# Side-chain swaps in a nanobody against a Clostridium LXG protein

The target is an LXG domain-containing protein from Clostridium, and the sequence used may represent just one domain. Its binding site lies on helices and mixes hydrophobic side chains with polar and acidic ones.

Target sequence: MDKQIELKRLIADFNVVVNRLNKADKYFNNESDRKCTDEDFEKFEPTYTSLLKQASEFANRIENFIGRPLTTYESLHGINI

Starting nanobody: QVQLQESGGGLVQAGGSLRLSCAVSGSISNIKIMDWYRQAPGKQRELVASLIFGSITKYADSVKGRFTITRDNAKNTVYLQMNSLKPEDTAVYYCHAAKGLLSLWVEGLQYWGQGTQVTVSS

The predicted pose of the binder on its target:
Amino acid sequence: MDKQIELKRLIADFNVVVNRLNKADKYFNNESDRKCTDEDFEKFEPTYTSLLKQASEFANRIENFIGRPLTTYESLHGINI
Amino acid sequence: QVQLQESGGGLVQAGGSLRLSCAVSGSISNIKIMDWYRQAPGKQRELVASLIFGSITKYADSVKGRFTITRDNAKNTVYLQMNSLKPEDTAVYYCHAAKGLLSLWVEGLQYWGQGTQVTVSS
Repeated sequence: MDKQIELKRLIADFNVVVNRLNKADKYFNNESDRKCTDEDFEKFEPTYTSLLKQASEFANRIENFIGRPLTTYESLHGINI
Repeated sequence: QVQLQESGGGLVQAGGSLRLSCAVSGSISNIKIMDWYRQAPGKQRELVASLIFGSITKYADSVKGRFTITRDNAKNTVYLQMNSLKPEDTAVYYCHAAKGLLSLWVEGLQYWGQGTQVTVSS
């Protein structure tokens, strides 16, 4: 019971981080009227570094729970609950 | 499955130029980050140039102003134009790809080529 609740919380947190990284990917891929610059990316760099670290930490913990590596889809788009 | 194939390496005299190519094949949707790395004998692999999200470029200080990374989307190919080559640029050059920012931390979502040798003689 507590194990199932913890896994659901890890998956939710992982999915939030993955969503934020994908939104950043869209922004820096110039999917708006405003073009991204090196300066824009430099300002974001500390944030994306933190998000990458969080995603890695959540992914490792989830993999330990489920006994398998995440799939490519799960790693890029999050895990279906 | 993404496969990367480098080409264009060779022997060149100092002051010369080479253009490296990295052809991308396989499932290439959402490849957003393309890099060139190099590794000289007895040294660690180092980042040389990055093309991030198709327009953001980054270069190692040692190659700024001499090297240029570009992409041809129609050919699914990334280029490294290397000008004013020095003996210190001698290395195996590797192409590297990732599908986005998240992919930089997920080992199975990064892809590497086999490398191409660049040798710069004085």

Residues are numbered sequentially along each chain, not by an antibody scheme. All structures and effects on binding were computed, and none was measured.

In the starting model, the nanobody's CDR1 touched target Asn29, while CDR2 lay against Phe28, Phe41 and their neighbors. CDR3 extended across target Leu21, Tyr48, Leu52 and Leu76. Each candidate was made from, and compared with, the best design so far. Swaps always refer to nanobody residues.

## Leu101→Tyr

Predicted affinity fell with Leu101→Tyr. This CDR3 leucine had rested against target Leu21, Asp25, Phe41 and Tyr48, with its backbone hydrogen-bonded to Asp25. The candidate could not be placed reliably, perhaps because a large, polar-tipped ring fitted that space poorly.

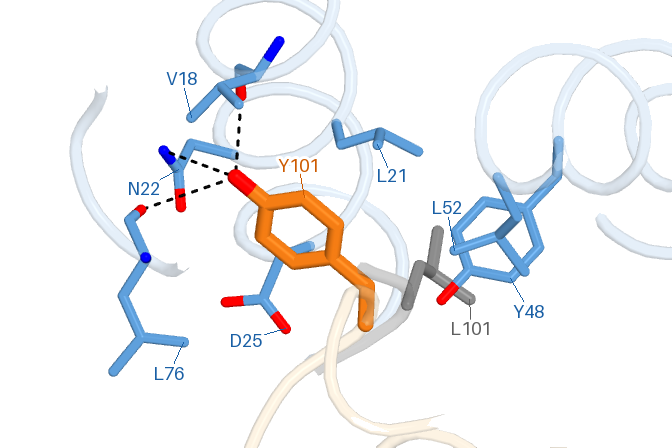
Leu101→Tyr near target Leu21, Asp25 and Tyr48, with the old side chain gray, the new one orange and target residues blue. Throughout, dashed lines are the polar contacts of just the one model drawn; some don't hold up in repeat predictions, and the text doesn't count them.

## Lys32→Leu/Lys58→Glu

The calculation disfavored Lys32→Leu/Lys58→Glu. Lys32 in CDR1 had touched target Asn29, and Lys58 in CDR2 had met Phe41 and formed a salt bridge with Glu45. Facing that glutamate with another could cause repulsion, but the new pose was uncertain and neither swap was isolated.

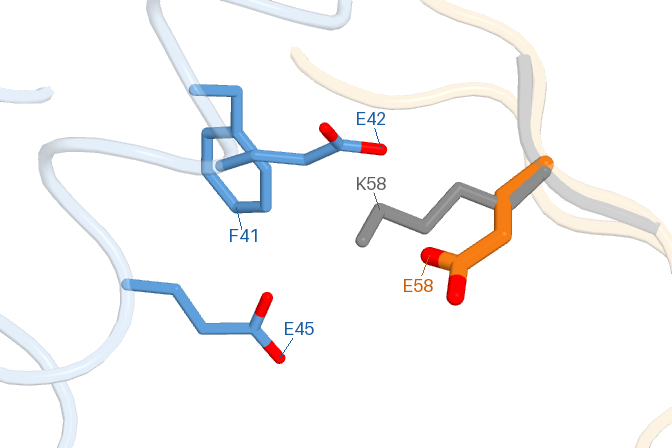
Lys58→Glu laid onto the earlier pose, beside target Phe41 and Glu45.

## Ser103→Tyr

Ser103→Tyr was predicted to strengthen binding and was carried forward. The CDR3 serine had only grazed target Leu76, whereas tyrosine lay firmly against it. Covering this hydrophobic side chain probably outweighed the loss of nanobody Phe53's contact with target Asp25 and Lys58's with Phe41.

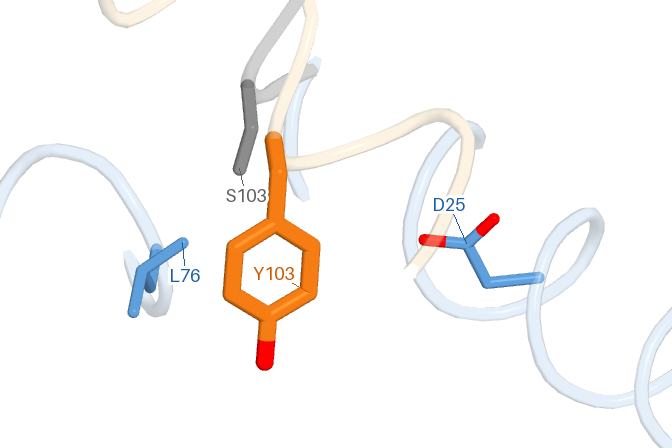
Ser103→Tyr with target Asp25 and Leu76.

## Phe53→Tyr

Phe53→Tyr in CDR2 left predicted affinity about the same and was not kept. The ring still met target Phe28 and Asn29, but exchanged its Phe41 contact for a hydrogen bond to Asp25. Nanobody Leu101 and Leu102 also reached target Phe28 and Asn22, respectively, without net benefit.

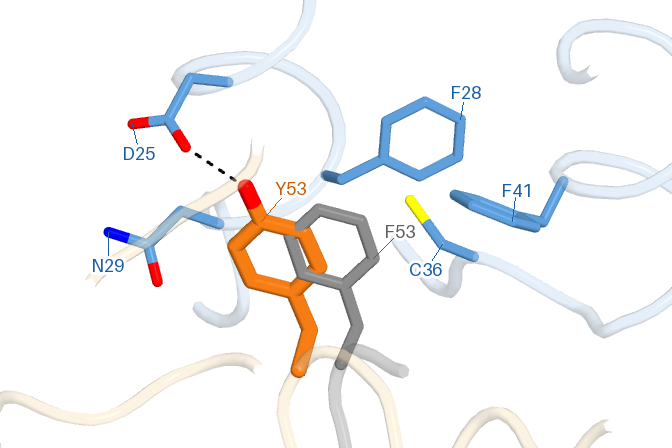
Phe53→Tyr among target Asp25, Phe28, Asn29 and Phe41.

## Phe53→Leu

With Phe53→Leu, predicted affinity fell sharply. No dependable pose replaced the one in which the ring met target Phe28, Asn29 and Phe41. Since tyrosine had been tolerated, a flat aromatic face seemed to matter more than hydrophobicity alone.

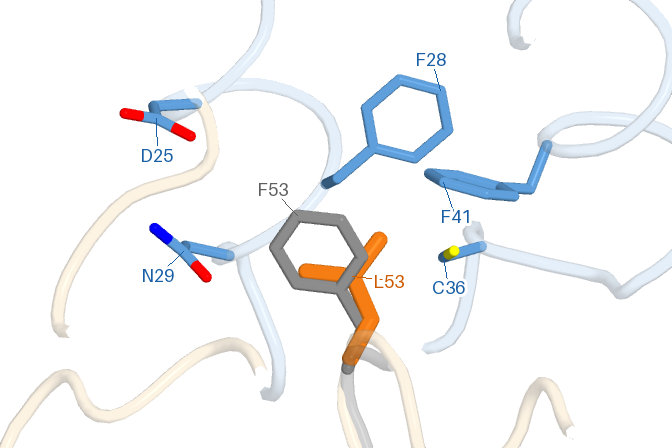
Phe53→Leu laid onto the earlier pose, near target Phe28, Asn29 and Phe41.

## Lys32→Arg

Lys32→Arg was strongly disfavored by the calculation. In the best design so far, the lysine touched target Asn29 and formed a salt bridge with Glu31. Arginine preserved the charge yet left the pose uncertain, suggesting that its broader tip suited the spot poorly.

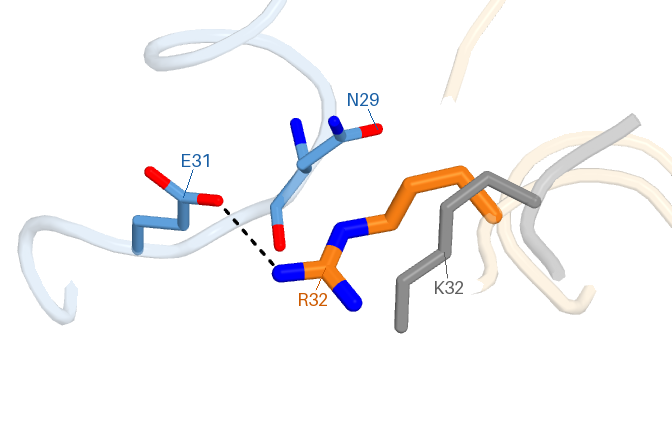
Lys32→Arg beside target Asn29 and Glu31.

## Phe53→Ile

Phe53→Ile was predicted to weaken binding greatly, and its placement was unreliable. Like leucine, branched isoleucine probably could not reproduce the ring's broad contact with target Phe28, Asn29 and Phe41.

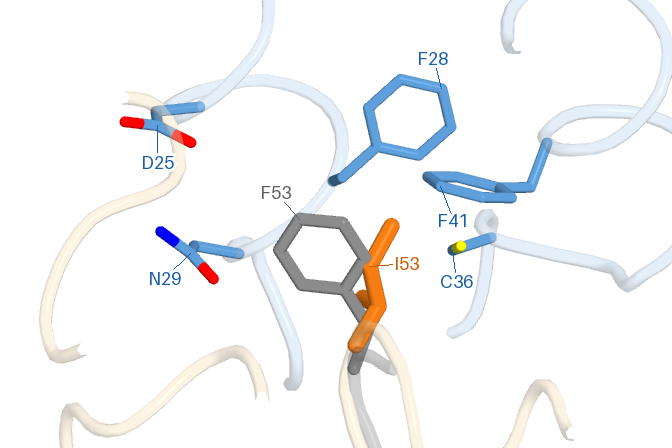
Phe53→Ile laid onto the earlier pose, near target Phe28, Asn29 and Phe41.

## Ser29→Asp/Tyr103→Leu

Predicted affinity dropped steeply for Ser29→Asp/Tyr103→Leu, and no clear pose emerged. Ser29 in CDR1 had lacked a stable target contact, while Tyr103 had covered target Leu76. Losing that ring was a plausible cause, but the added negative charge could also have contributed.

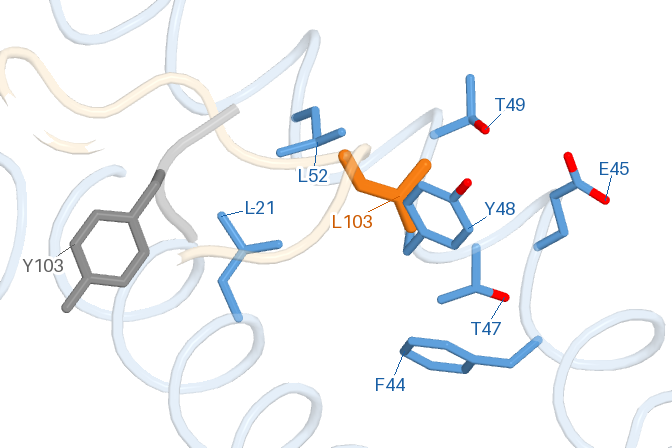
Tyr103→Leu laid onto the earlier pose, with target residues including Leu21, Tyr48 and Leu52.

## Thr57→Tyr/Trp105→Tyr

The calculation favored Thr57→Tyr/Trp105→Tyr, which became the best design so far. Position 57 in CDR2 had no lasting target contact before or after. In CDR3, Tyr105 kept tryptophan's contacts with target Leu52, Ala55, Ser56 and Ser75, gave up Phe14 and Ala59, and hydrogen-bonded to the Ser75 backbone. Nanobody Phe53 also regained target Asp25. The new hydrogen bond may have helped, although neither swap was tested alone.

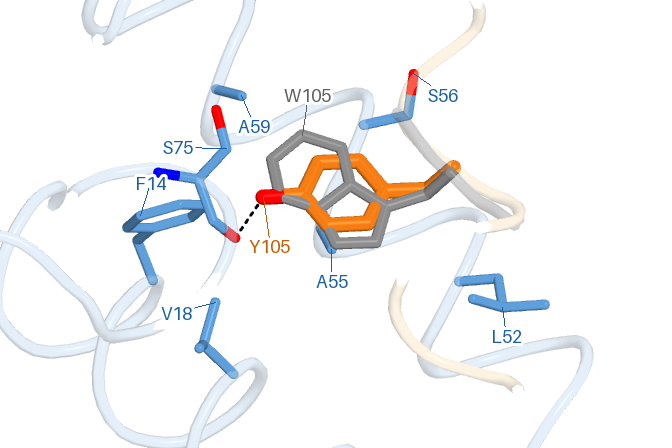
Trp105→Tyr among target Phe14, Leu52, Ala55, Ser56 and Ser75.

## Phe53→Tyr/Ser55→Glu

A large fall in predicted affinity followed Phe53→Tyr/Ser55→Glu, and the pose became doubtful. Phe53 had met target Asp25, Phe28 and Asn29, while Ser55 in CDR2 had just brushed Asp38. Tyr53 had been neutral in an earlier design, so repulsion between Glu55 and target Asp38 was the likelier, though unproven, explanation.

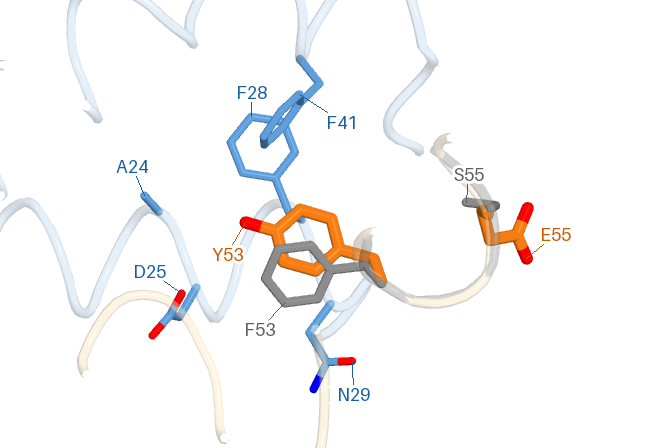
The Phe53→Tyr/Ser55→Glu candidate laid onto the earlier pose, near target Asp25, Phe28 and Asn29.

## Ile56→Trp

Ile56→Trp in CDR2 was predicted to weaken binding substantially. Tryptophan kept isoleucine's contacts with target Asp38 and Phe41 and added Phe28, Cys36 and Thr37, while nanobody Leu101 lost touch with Phe41. The bulky ring may have disturbed the surrounding fit: touching more of the target did not help.

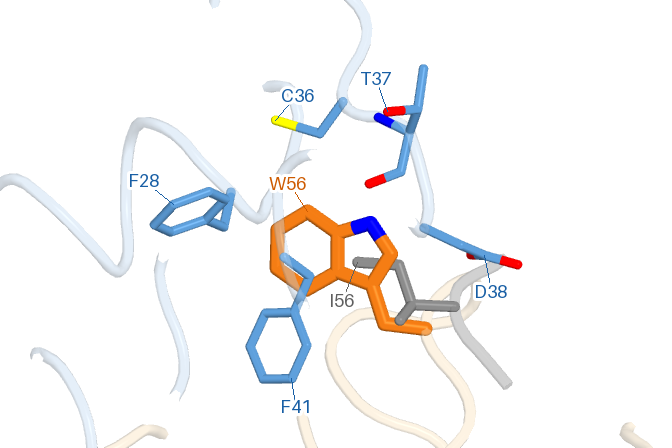
Ile56→Trp against target Phe28, Cys36, Thr37, Asp38 and Phe41.

## Tyr105→Thr

The calculation heavily disfavored Tyr105→Thr and could not settle its pose. Threonine retained a hydroxyl but was probably too short to span target Leu52, Ala55 and Ser56 or reach the Ser75 backbone. Both tryptophan and tyrosine had offered a large ring here.

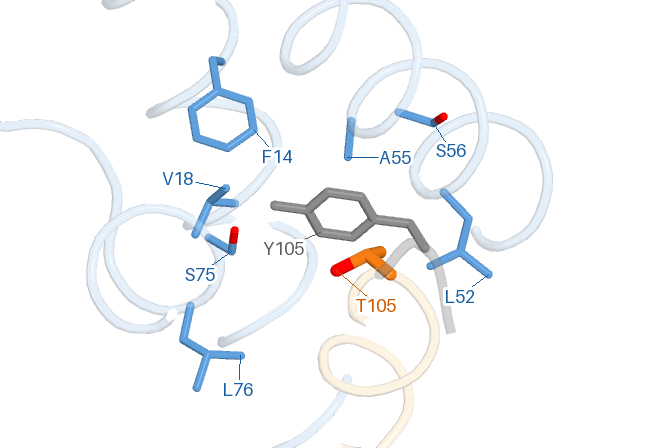
Tyr105→Thr near target Leu52, Ala55, Ser56 and Ser75.

## Lys32→Asn

Predicted affinity fell markedly with Lys32→Asn, again without a trustworthy pose. Asparagine lacked both the charge and the length of the lysine that had touched target Asn29. Together with the arginine result, this suggested a need for lysine's particular shape, which that modest contact did not fully explain.

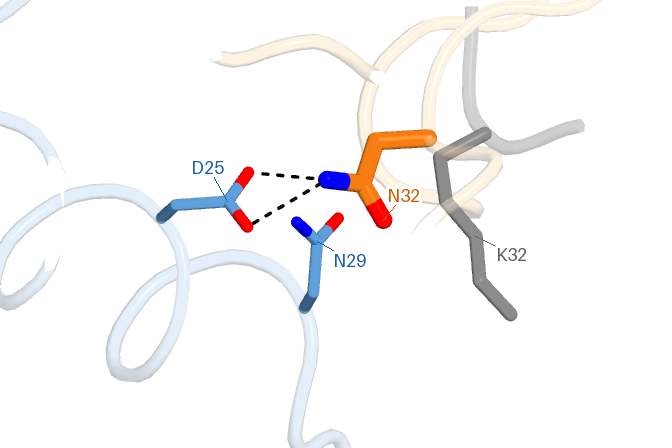
Lys32→Asn near target Asp25 and Asn29.

## Ser55→Arg

Ser55→Arg made no clear difference to predicted binding and was not retained. Where serine had skimmed target Asp38, arginine hydrogen-bonded to the backbone of Phe28 and Cys36. Nanobody Leu101 lost its contact with target Phe41, possibly offsetting that gain.

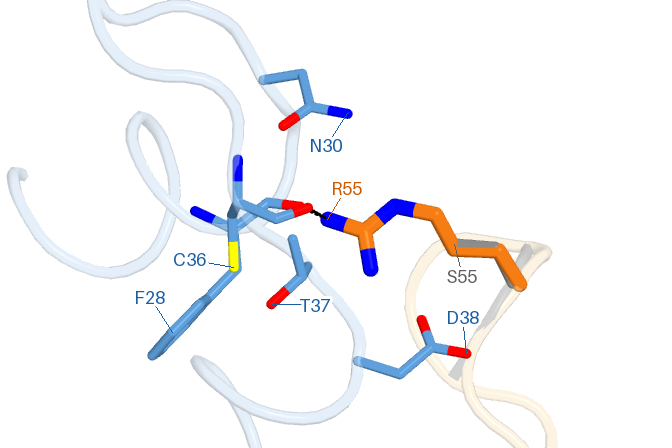
Ser55→Arg with target Phe28, Cys36 and Asp38.

## Leu104→Met

Leu104→Met in CDR3 was predicted to weaken binding. Both side chains rested on target Leu52, so the contacts offered no explanation. The more flexible methionine may have cost more to hold in place.

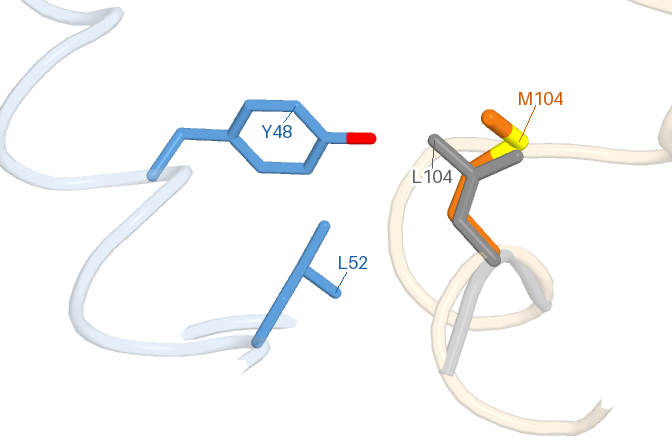
Leu104→Met beside target Tyr48 and Leu52.

## Leu101→Arg

Leu101→Arg brought a steep fall in predicted affinity and an unresolved pose. Leucine had sat against target Asp25, Phe41 and Tyr48. Despite the nearby acid, arginine fared poorly, as tyrosine had, suggesting that this space suited a compact nonpolar side chain.

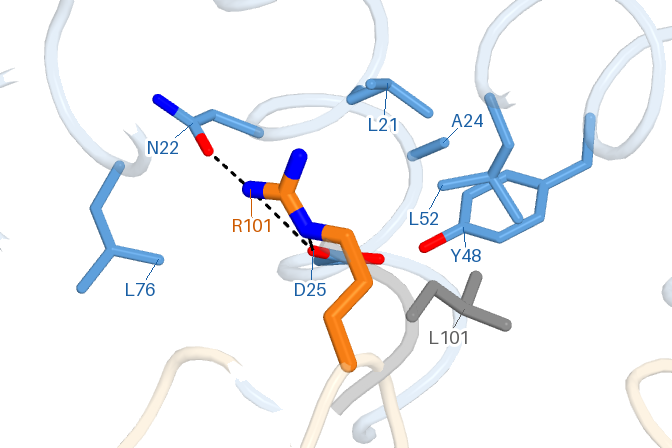
Leu101→Arg among target Leu21, Asp25 and Tyr48.

## Leu102→Val

Predicted affinity rose with Leu102→Val, and the swap was kept. This CDR3 residue still touched target Leu21 and Leu76, and its backbone still hydrogen-bonded to Asp25. The unchanged contacts did not explain the gain, though smaller, β-branched valine may have fitted more easily or steadied the loop.

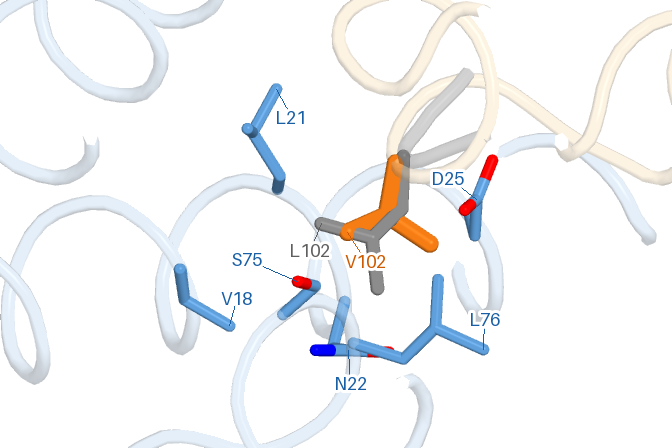
Leu102→Val near target Leu21, Asp25 and Leu76.

## What the target wants from a binder

The best design overall carried Thr57→Tyr/Leu102→Val/Ser103→Tyr/Trp105→Tyr. Its interface was modelled with confidence, and its predicted affinity was far above that of the starting nanobody.

Final nanobody: QVQLQESGGGLVQAGGSLRLSCAVSGSISNIKIMDWYRQAPGKQRELVASLIFGSIYKYADSVKGRFTITRDNAKNTVYLQMNSLKPEDTAVYYCHAAKGLVYLYVEGLQYWGQGTQVTVSS

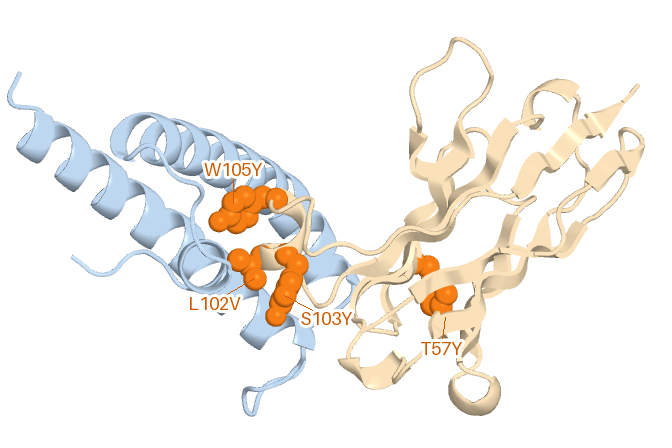
The final complex, with the target pale blue, the nanobody pale orange and side chains that differ from the start as orange spheres.

The predictions favor a largely hydrophobic CDR3. Compact Leu101 and Val102 cover target Phe41, Tyr48, Leu21 and Leu76 while their backbones hydrogen-bond to Asp25. Nanobody Tyr103 and Leu109 also cover target Leu76, and Leu104 meets Leu52. Position 105 suits an aromatic ring, with tyrosine able to bond to the target's Ser75 backbone.

In the other loops, the predictions favor an aromatic residue at 53 against target Phe28 and Asn29, isoleucine at 56 against Phe41, and lysine at 32 beside Asn29. Lys58 supplies a salt bridge to target Glu45, although its value was never isolated, nor was that of Tyr57.

They argue against large or charged side chains at 101, aliphatic ones at 53, tryptophan at 56, methionine at 104, threonine at 105, and arginine or asparagine at 32. More tentatively, they discourage acidic residues facing target Asp38 or Glu45.